Tuning an antibody against replication factor A protein 3

The target is replication factor A protein 3 from aphids (Aphidomorpha), the small subunit of a complex that binds single-stranded DNA. The site is a largely hydrophobic surface of helices, strands and loops, with a few acidic side chains.

Target sequence, possibly a single domain: MESVTIPTRAYVNGSFLQKFTDKAVTLIGNVLKVSPDGKSLTMQTTDDQVVTVNFHEPIDSALDGWVEVHGLAKDKGTVAGESYYNLPSSITDDFDKPQFNEAVSLIFSLSNPLK

Starting antibody Fv: VH: EVQLVESGGGLVQPGGSLRLSCAASGFIFKLFSMNWVRQAPGKGLEWVGEIGAIFRKHTTHYAESVKGRFTISRDDSKNSLYLQMNSLKTEDTAVYYCARLPDFFDFLNYGLDNSGPWGQGTTVTVSS VL: DIVMTQTPLSLSVTPGQPASISCKSSQSLFLYPDITLLNWVLQKPGQSPQRLIYEVSQRASGVPDRFSGSGSGTDFTLKISRVEAEDVGVYYCMQNLKGTTFGQGTKLEIK

Predicted starting complex, target first:
């Protein structure tokens, strides 16, 4: 029997995002678009939800592919982005989204302060 | 406690085959990439290869020196890691360790602020 | 194919004196703003390798605070502030960004 401590940068998916309102999260997904002013990123999460990430400073308008976003969860599928990074192809080429989503659910089912 | 225990080492002639096992306990095995590392007598550490966690589709990668001869596999239901070694050469003589090495998704794995331990090793001797 | 180069390969230190080991990678090990996949492992005589430092500077559980790691990009350093007899062994840096590669090892001995 082991308890699991929630890490300071919890990996979440779209389904778990709403449980982390005003908390720091790590979100993985594919870029759908970057706004013309570069301050808004729209991405599809590992569980196929669409999330908007808003940044204080413009981001790379050519951003594409798989990304990891660090930020603060907000209402209704929104994240206040603090930083972002493209995932290397060595990780994304073999990525199993359903198994990643099950891993997220498993980790939070073991010891989740929101329960 | 996290434990890794290797077995299956022994003496084998060049061209022969040997299968190593590593039994894991104390962590959620399927969520971690696993590695084989070897050390020839009097030499440094040499990475042999890795096999990814379940969300990496158990994809394998190998050092060039063993590609085509060695196969890494795992059985997550048995918490076990395997190394099938074929067409063995004298230069494959080494102590073989299984190890949970640092990985990109370390933050996914709760309670782990460091990589896991190494096993105690199992000795493979390839000689005529 | 990331090459890891350690210097020195051998180090003889009087007990209580500091030691420093350099590790250089052929490519940047920087992955994210707060993640660099550079780690240190110690192999004491007659033992299997054991974890020492992960993510450049984080001490593994049970590692004394006289051990510290630092560096960025391609240049990394392991320091021991006051060497003790139990610190004897071979120190390896390793990268885990593209497969895993070890440095050649640095053998630490007591004078």
């Amino acid at each position: 029997m082991e308890s699991v401590t929630i890490p300071t940068r919890a990996y979440v998916n779209g389904s778990f995002l709403q449980k982390f309102t005003d908390k720091a999260v790590t979100l993985i997904g594919n870029v759908l678009k970057v706004s013309p002013d570069g301050k808004s990123l729209t991405m599809q999460t590992t569980d196929d939800q669409v999330v908007t990430v808003n940044f204080h400073e413009p981001i790379d308008s050519a951003l594409d592919g798989w990304v990891e976003v660090h930020g603060l969860a907000k209402d209704k599928g929104t994240v206040a982005g603090e930083s972002y990074y493209n995932l290397p192809s060595s990780i994304t080429d073999d990525f199993d989204k359903p198994q990643f989503n099950e891993a997220v659910s498993l980790i939070f089912s073991l010891s989740n302060p929101l329960k | 406690e996290v434990q890794l225990v290797e077995s299956g080492g022994g003496l084998v002639q060049p061209g022969g085959s040997l299968r190593l096992s590593c039994a894991a306990s104390g962590f959620i095995f399927k969520l971690f990439s696993m590695n084989w590392v070897r050390q020839a007598p009097g030499k440094g550490l040499e990475w042999v290869g890795e096999i990814g966690a379940i969300f990496r589709k158990h994809t394998t990668h190998y050092a060039e020196s063993v590609k085509g001869r060695f196969t890494i596999s795992r059985d997550d239901s048995k918490n076990s890691l395997y190394l099938q070694m074929n067409s063995l050469k004298t230069e494959d003589t080494a102590v073989y360790y299984c190890a949970r090495l640092p990985d990109f998704f370390d933050f996914l794995n709760y309670g782990l602020d460091n990589s896991g331990p190494w096993g105690q090793g199992t000795t493979v001797t390839v000689s005529s | 194919d990331i090459v890891m180069t350690q210097t020195p390969l051998s180090l003889s230190v009087t007990p209580g004196q500091p030691a420093s080991i350099s590790c250089k990678s052929s490519q940047s090990l920087f992955l994210y703003p707060d993640i660099t996949l550079l780690n240190w492992v110690l192999q004491k005589p007659g033992q299997s390798p054991q974890r020492l430092i992960y993510e450049v500077s984080q001490r593994a559980s049970g590692v004394p605070d006289r051990f510290s790691g630092s560096g960025s990009g391609t240049d990394f350093t392991l320091k021991i502030s006051r060497v003790e007899a139990e610190d004897v062994g071979v120190y390896y840096c390793m990268q885990n960004l593209k497969g895993t590669t070890f440095g050649q090892g640095t053998k630490l001995e007591i004078k």

Antibody residues carry HC (heavy chain) or LC (light chain) and are numbered sequentially along each chain; unlabelled residues are the target's. All structures here are predicted, and each outcome comes from scoring a modelled interface, not from measurement.

At the start, CDR-H1 rests on the helical residues Ala103, Leu106, Ile107 and Leu110, while CDR-H2 hydrogen-bonds to Asp94 and Asp96. CDR-H3 covers a hydrophobic patch including Tyr11, Ile28, Ile91 and Phe95, and CDR-L1 meets Glu68 and Tyr85. Each mutant is built on and compared with the reference, the best design so far.

1. HC p.Leu31His + HC p.Thr59Ser + HC p.Phe104Tyr + HC p.Phe105Val is predicted to weaken binding. HC Phe105 spans Tyr11, Ile28, Ile91 and Phe95, whereas the smaller valine reaches only Ile91. HC His31 loses Ile107, and HC Ser59 drops the hydrogen bond to Asp94. These losses apparently outweigh a new hydrogen bond from HC Tyr104 to Glu68 and a salt bridge from HC Lys30 to Glu102.

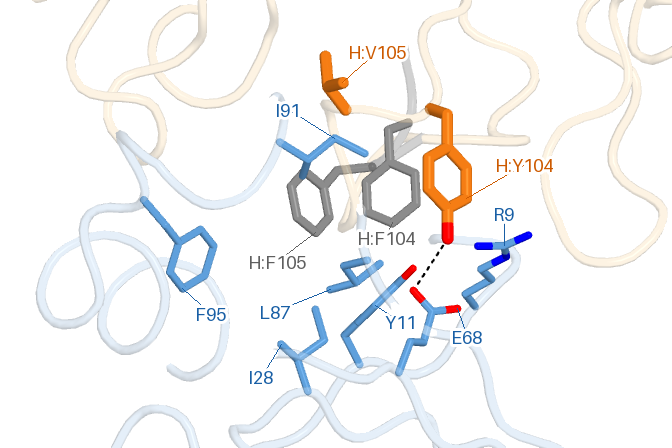
HC p.Phe104Tyr + HC p.Phe105Val near Tyr11, Glu68, Ile91 and Phe95, with old side chains gray, new ones orange and target residues blue. Dashes in these pictures mark polar contacts in a single prediction; the text counts only contacts that most of the models share.

2. HC p.Ile54Tyr + HC p.Lys57Tyr + HC p.Phe104His + HC p.Phe105Leu is a poorer predicted binder. The antibody shifts, and both tyrosines add contacts, including a hydrogen bond from HC Tyr54 to Glu102. However, HC His104 and HC Leu105 merely graze the target, so lost hydrophobic packing may be the greater effect.

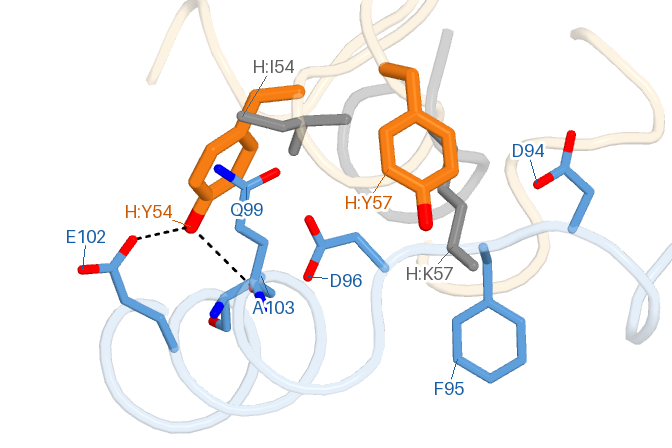
HC p.Ile54Tyr + HC p.Lys57Tyr beside Asp94, Asp96, Gln99 and Glu102.

3. LC p.Tyr32Val is predicted to boost binding and is carried forward. Valine gives up the tyrosine's hydrogen bond to Glu68 and its contact with Leu87, but keeps Tyr85 and picks up Pro88. The antibody also moves, bringing HC Arg56 against Asp94. The benefit may come from this overall fit as much as from the local packing.

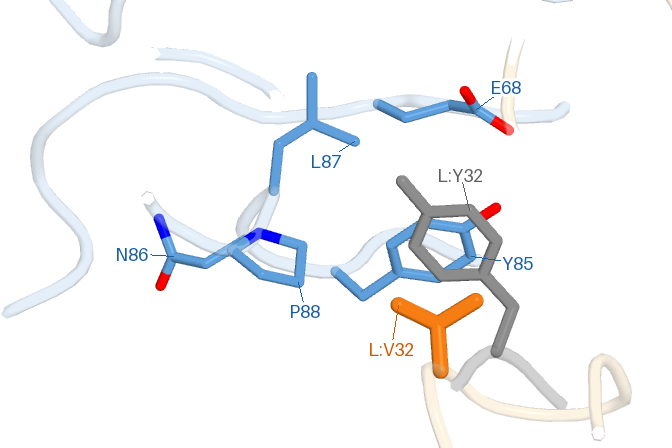
LC p.Tyr32Val with Glu68, Tyr85, Leu87 and Pro88.

4. HC p.Ile28Phe + HC p.Leu31Asp + HC p.Phe55Met + HC p.Phe104Asn is predicted to be strongly deleterious. HC Phe28 and HC Met55 preserve their predecessors' contacts despite a shifted pose. HC Asp31, though, loses the packing against Ala103 and Ile107, and HC Asn104 leaves Leu87 and Ile91. Polar groups are costly to bury against hydrocarbon, which plausibly explains the drop.

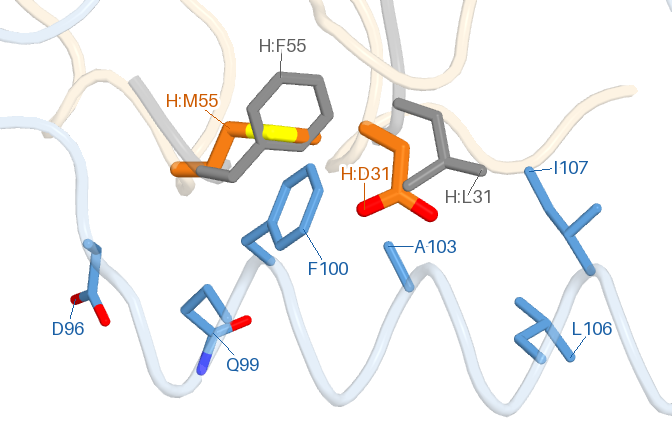
HC p.Phe55Met + HC p.Leu31Asp near Asp96, Phe100, Ala103 and Ile107.

5. HC p.Arg56Ser + HC p.Phe104Ser + HC p.Tyr110Leu + LC p.Val32Thr is far inferior by the score. HC Arg56 forms a salt bridge with Asp94 and a hydrogen bond to the Ser90 backbone; a short, uncharged serine makes neither. HC Ser104 loses its hold on the target, and LC Thr32 loses Pro88. In the altered pose, HC Leu110 finds new hydrophobic partners, evidently without compensating.

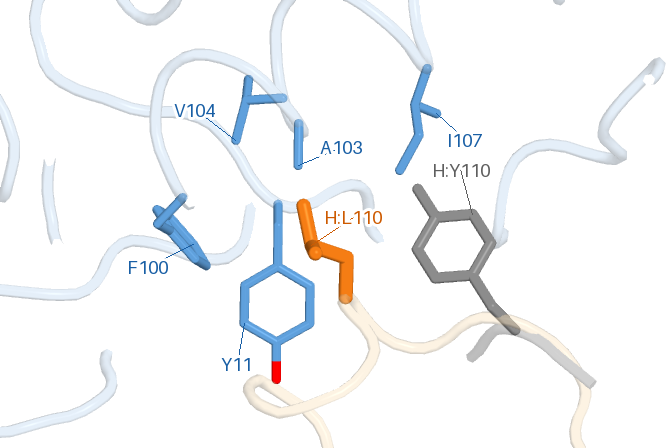
HC p.Tyr110Leu among Tyr11, Phe100 and Ile107, with the old binder overlaid on the new pose.

6. With HC p.Phe105Ile + HC p.Phe107Met + HC p.Tyr110Val + LC p.Pro33Tyr, binding is predicted to diminish sharply. HC Ile105 disengages, and HC Met107 takes over its patch as the antibody moves. HC Val110 loses the tyrosine's contacts with Val4, Pro7 and Ile107. Refilling the patch from another loop position seems insufficient here.

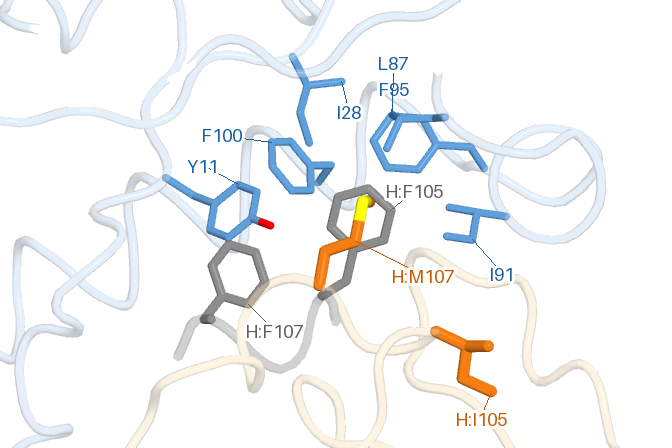
HC p.Phe107Met + HC p.Phe105Ile near Ile28, Ile91 and Phe95, with the old binder overlaid on the new pose.

7. HC p.Ile54Val + HC p.Phe107Leu + HC p.Asn109Leu + LC p.Val32Tyr is inferior by the score. HC Leu109 leaves Pro7 and inherits Tyr11, Phe100 and Ile107 from HC Phe107, whose replacement makes no lasting contact. HC Val54 keeps Gln99, and LC Tyr32 regains its bond to Glu68. The cost may lie in the accompanying shift, which removes the packing of HC Leu31 against Ile107 and of HC Arg56 against Asp94.

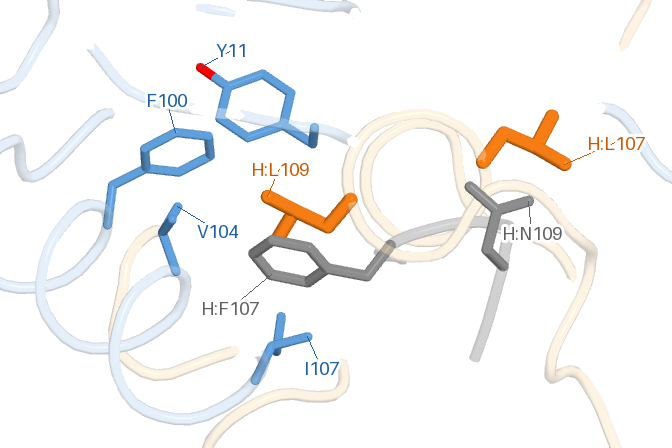
HC p.Asn109Leu + HC p.Phe107Leu near Tyr11, Phe100 and Ile107, with the old binder superposed on the new pose.

8. HC p.Gly26Asn + HC p.Phe105Ser + HC p.Tyr110Phe + LC p.Pro33Arg is a much poorer predicted binder. The pose changes, and LC Arg33 gains a salt bridge to Glu68 and a hydrogen bond to His70. Small, polar HC Ser105, however, abandons Ile28, Ile91, Phe95 and Phe100. That loss is the likeliest cause, though it is not isolated.

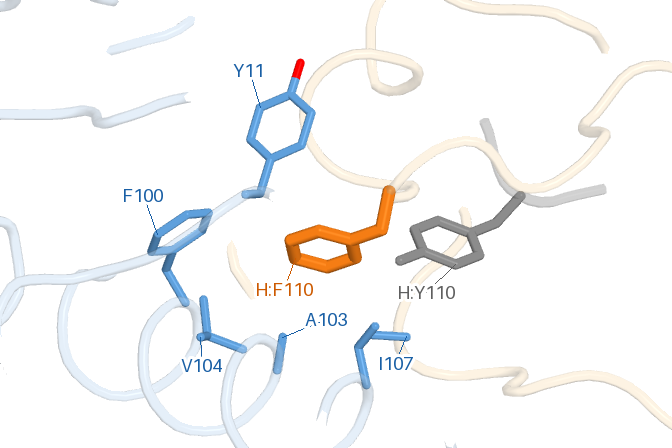
HC p.Tyr110Phe beside Tyr11, Ala103 and Ile107, with the old binder superposed on the new pose.

9. HC p.Lys57Arg + HC p.Phe104Gly + HC p.Asn109Leu + HC p.Tyr110Pro is predicted to be deleterious. HC Arg57 adds hydrogen bonds to the backbone of Asp94 and Phe95, but neighbouring HC Arg56 loses its links to Ser90 and Asp94 as the antibody shifts. HC Gly104 only brushes Ile91. Glycine and proline may also change the shape that CDR-H3 prefers.

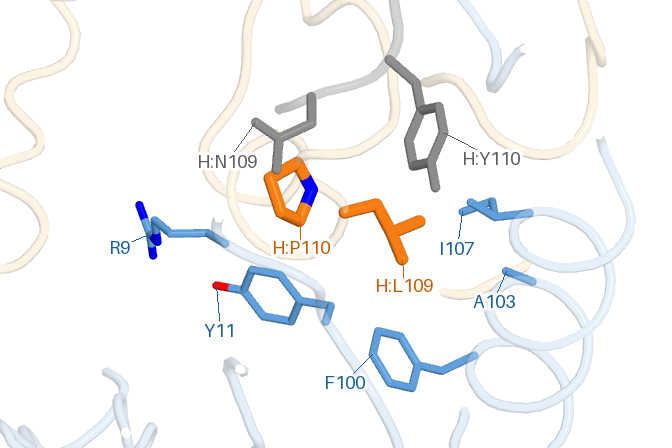
HC p.Tyr110Pro + HC p.Asn109Leu near Tyr11 and Ile107, with the old binder overlaid on the new pose.

10. HC p.Tyr110Leu is predicted to be neutral, so the reference stays. Leucine keeps Ile107 while letting go of Val4 and Pro7, suggesting that those two contacts add little. It also suggests that the large drop in mutant 5 depends on the other replacements.

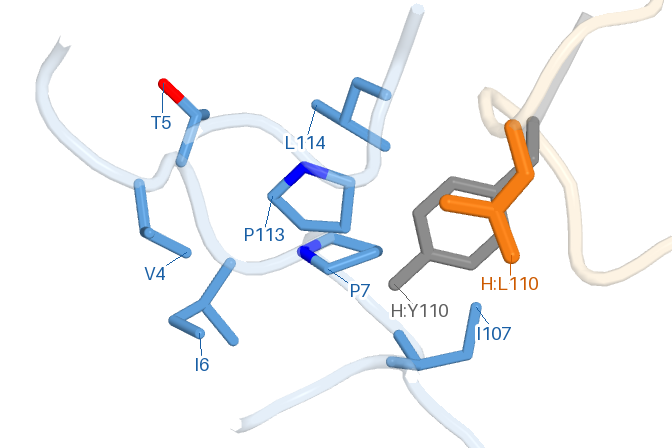
HC p.Tyr110Leu with Val4, Pro7 and Ile107.

11. HC p.Leu31Glu + HC p.Arg56Val + HC p.Lys57Ile + LC p.Val32Gly is predicted to weaken binding greatly. The antibody cannot be placed reliably, so its new contacts are unknown. Judging from the old ones, it may suffer from losing two positive charges near Asp94 and Asp96, and from adding a negative one beside Ala103 and Ile107.

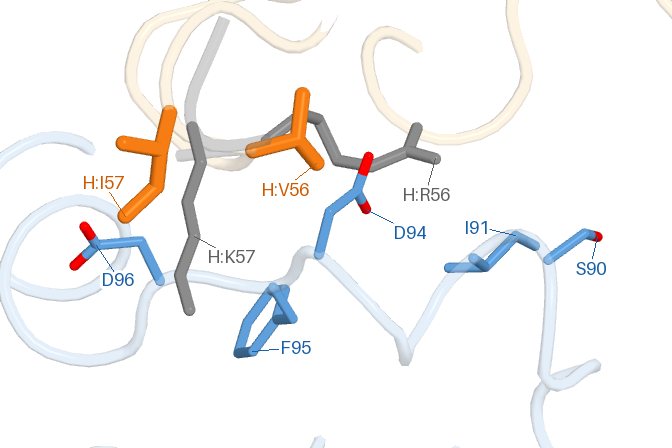
HC p.Arg56Val + HC p.Lys57Ile near Ser90, Asp94 and Asp96, with the mutant placed on the reference's pose.

12. By the score, HC p.Arg56Phe + HC p.Phe105Met + HC p.Asn109Gly + LC p.Pro33Ile is far inferior. In a shifted pose, HC Phe56 lies against Ile91 and Phe95 but cannot reproduce the arginine's salt bridge. HC Met105 only skims the hydrophobic patch, HC Gly109 loses Pro7, and LC Ile33 loses Tyr85. Both polar and packing losses probably contribute.

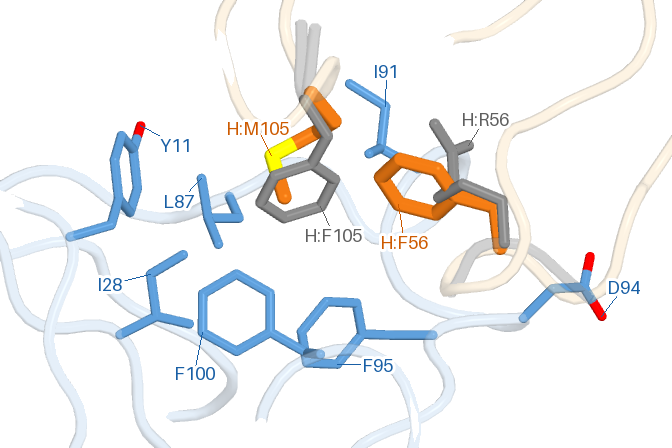
HC p.Phe105Met + HC p.Arg56Phe among Ile28, Ile91, Asp94 and Phe95.

13. HC p.Ile54Leu + HC p.Arg56Asn + HC p.Lys57His + HC p.Thr59Asn is predicted to diminish binding severely. HC Leu54 and HC Asn59 maintain the earlier contacts, and HC His57 adds hydrogen bonds to Asp96 and the Asp94 backbone. The conspicuous loss is at HC Asn56, which bonds to neither Asp94 nor Ser90. This acidic stretch may need positive charge as well as hydrogen bonds.

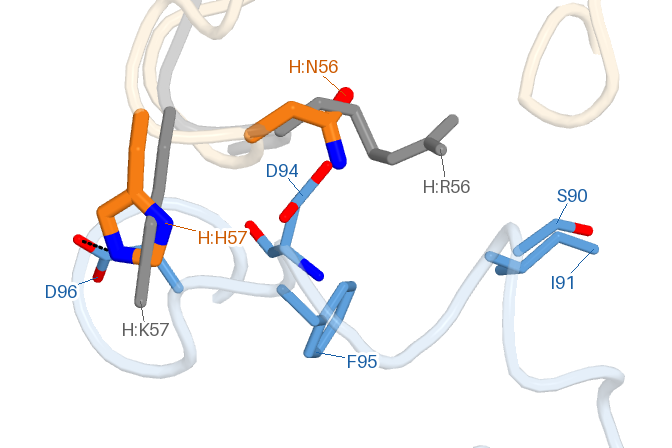
HC p.Lys57His + HC p.Arg56Asn beside Ser90, Asp94 and Asp96.

14. HC p.Phe55Leu leaves predicted binding about the same and is not kept. Leucine still nestles against Gln99 and Phe100, and the hydrogen bond to Asp96, which runs between backbones, survives. An aromatic ring appears unnecessary here.

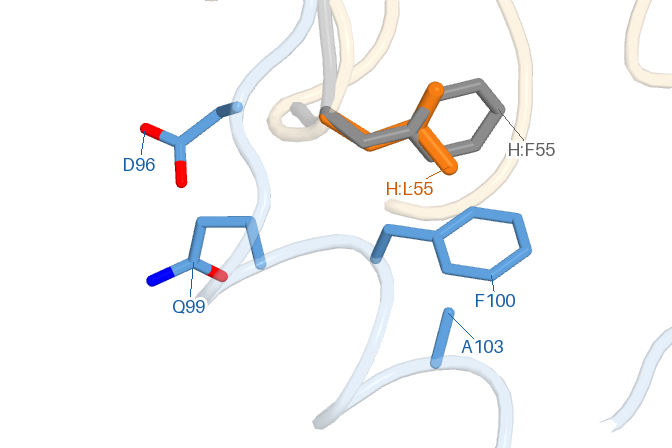
HC p.Phe55Leu with Asp96, Gln99 and Phe100.

15. HC p.Gly52Lys + HC p.Phe104Val + LC p.Val32Tyr + LC p.Pro33Ala is predicted to strengthen binding and becomes the reference. HC Val104 keeps Ile91 but releases Leu87. LC Tyr32 hydrogen-bonds to Glu68 and spreads across Tyr85, Leu87, Pro88 and Ile91, while LC Ala33 retains Tyr85. HC Lys52 just reaches Asp94, and HC Tyr110 gains a hydrogen bond to the Tyr11 backbone. Smaller neighbours may let LC Tyr32 fit better than at the start or in mutant 7, but no single replacement can be credited.

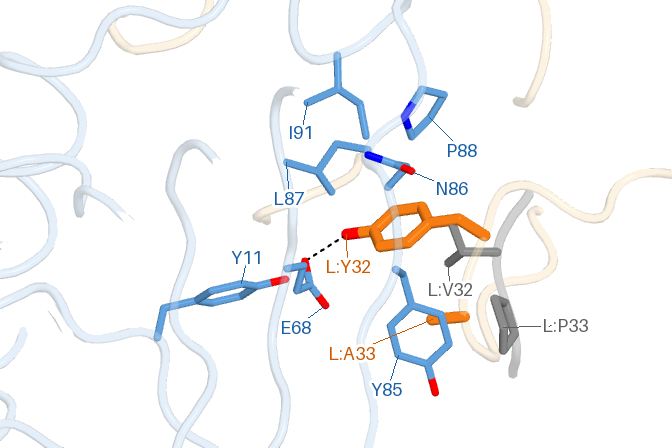
LC p.Val32Tyr + LC p.Pro33Ala near Glu68, Tyr85, Leu87, Pro88 and Ile91.

Mutant 15 is the best design overall, a far better predicted binder than the start, with a confidently modelled interface. Because LC Tyr32 is restored, its net change is HC p.Gly52Lys + HC p.Phe104Val + LC p.Pro33Ala.

Final sequence: VH: EVQLVESGGGLVQPGGSLRLSCAASGFIFKLFSMNWVRQAPGKGLEWVGEIKAIFRKHTTHYAESVKGRFTISRDDSKNSLYLQMNSLKTEDTAVYYCARLPDVFDFLNYGLDNSGPWGQGTTVTVSS VL: DIVMTQTPLSLSVTPGQPASISCKSSQSLFLYADITLLNWVLQKPGQSPQRLIYEVSQRASGVPDRFSGSGSGTDFTLKISRVEAEDVGVYYCMQNLKGTTFGQGTKLEIK

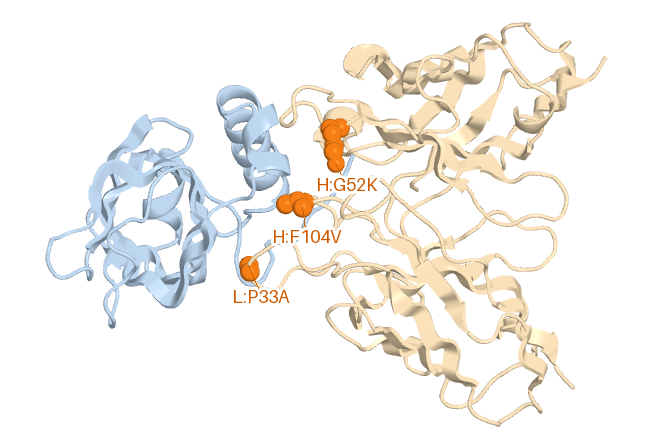
The final complex, with the target pale blue, the antibody pale orange and side chains that differ from the start as orange spheres.

For this target, the predictions favor a large aromatic side chain on the hydrophobic patch and positive charge beside the aspartates. HC Phe105 covers Tyr11, Ile28, Leu87, Ile91 and Phe95, while HC Arg56 pairs with Asp94, supported by HC Lys57 and HC Thr59. Every mutant replacing HC Phe105 or HC Arg56 fares worse, although always alongside other replacements.

Around them, the predictions favor hydrophobic side chains at HC 31, against Ala103 and Ile107, and at HC 104, where valine can suffice against Ile91. Leucine does about as well as an aromatic at HC 55 or HC 110. The choice at LC 32 depends on context: valine is superior in the starting background, yet tyrosine features in the best design, next to smaller neighbours. The predictions argue against placing small polar or acidic groups on the hydrophobic surfaces, removing positive charge near Asp94, or trading central packing for extra hydrogen bonds elsewhere.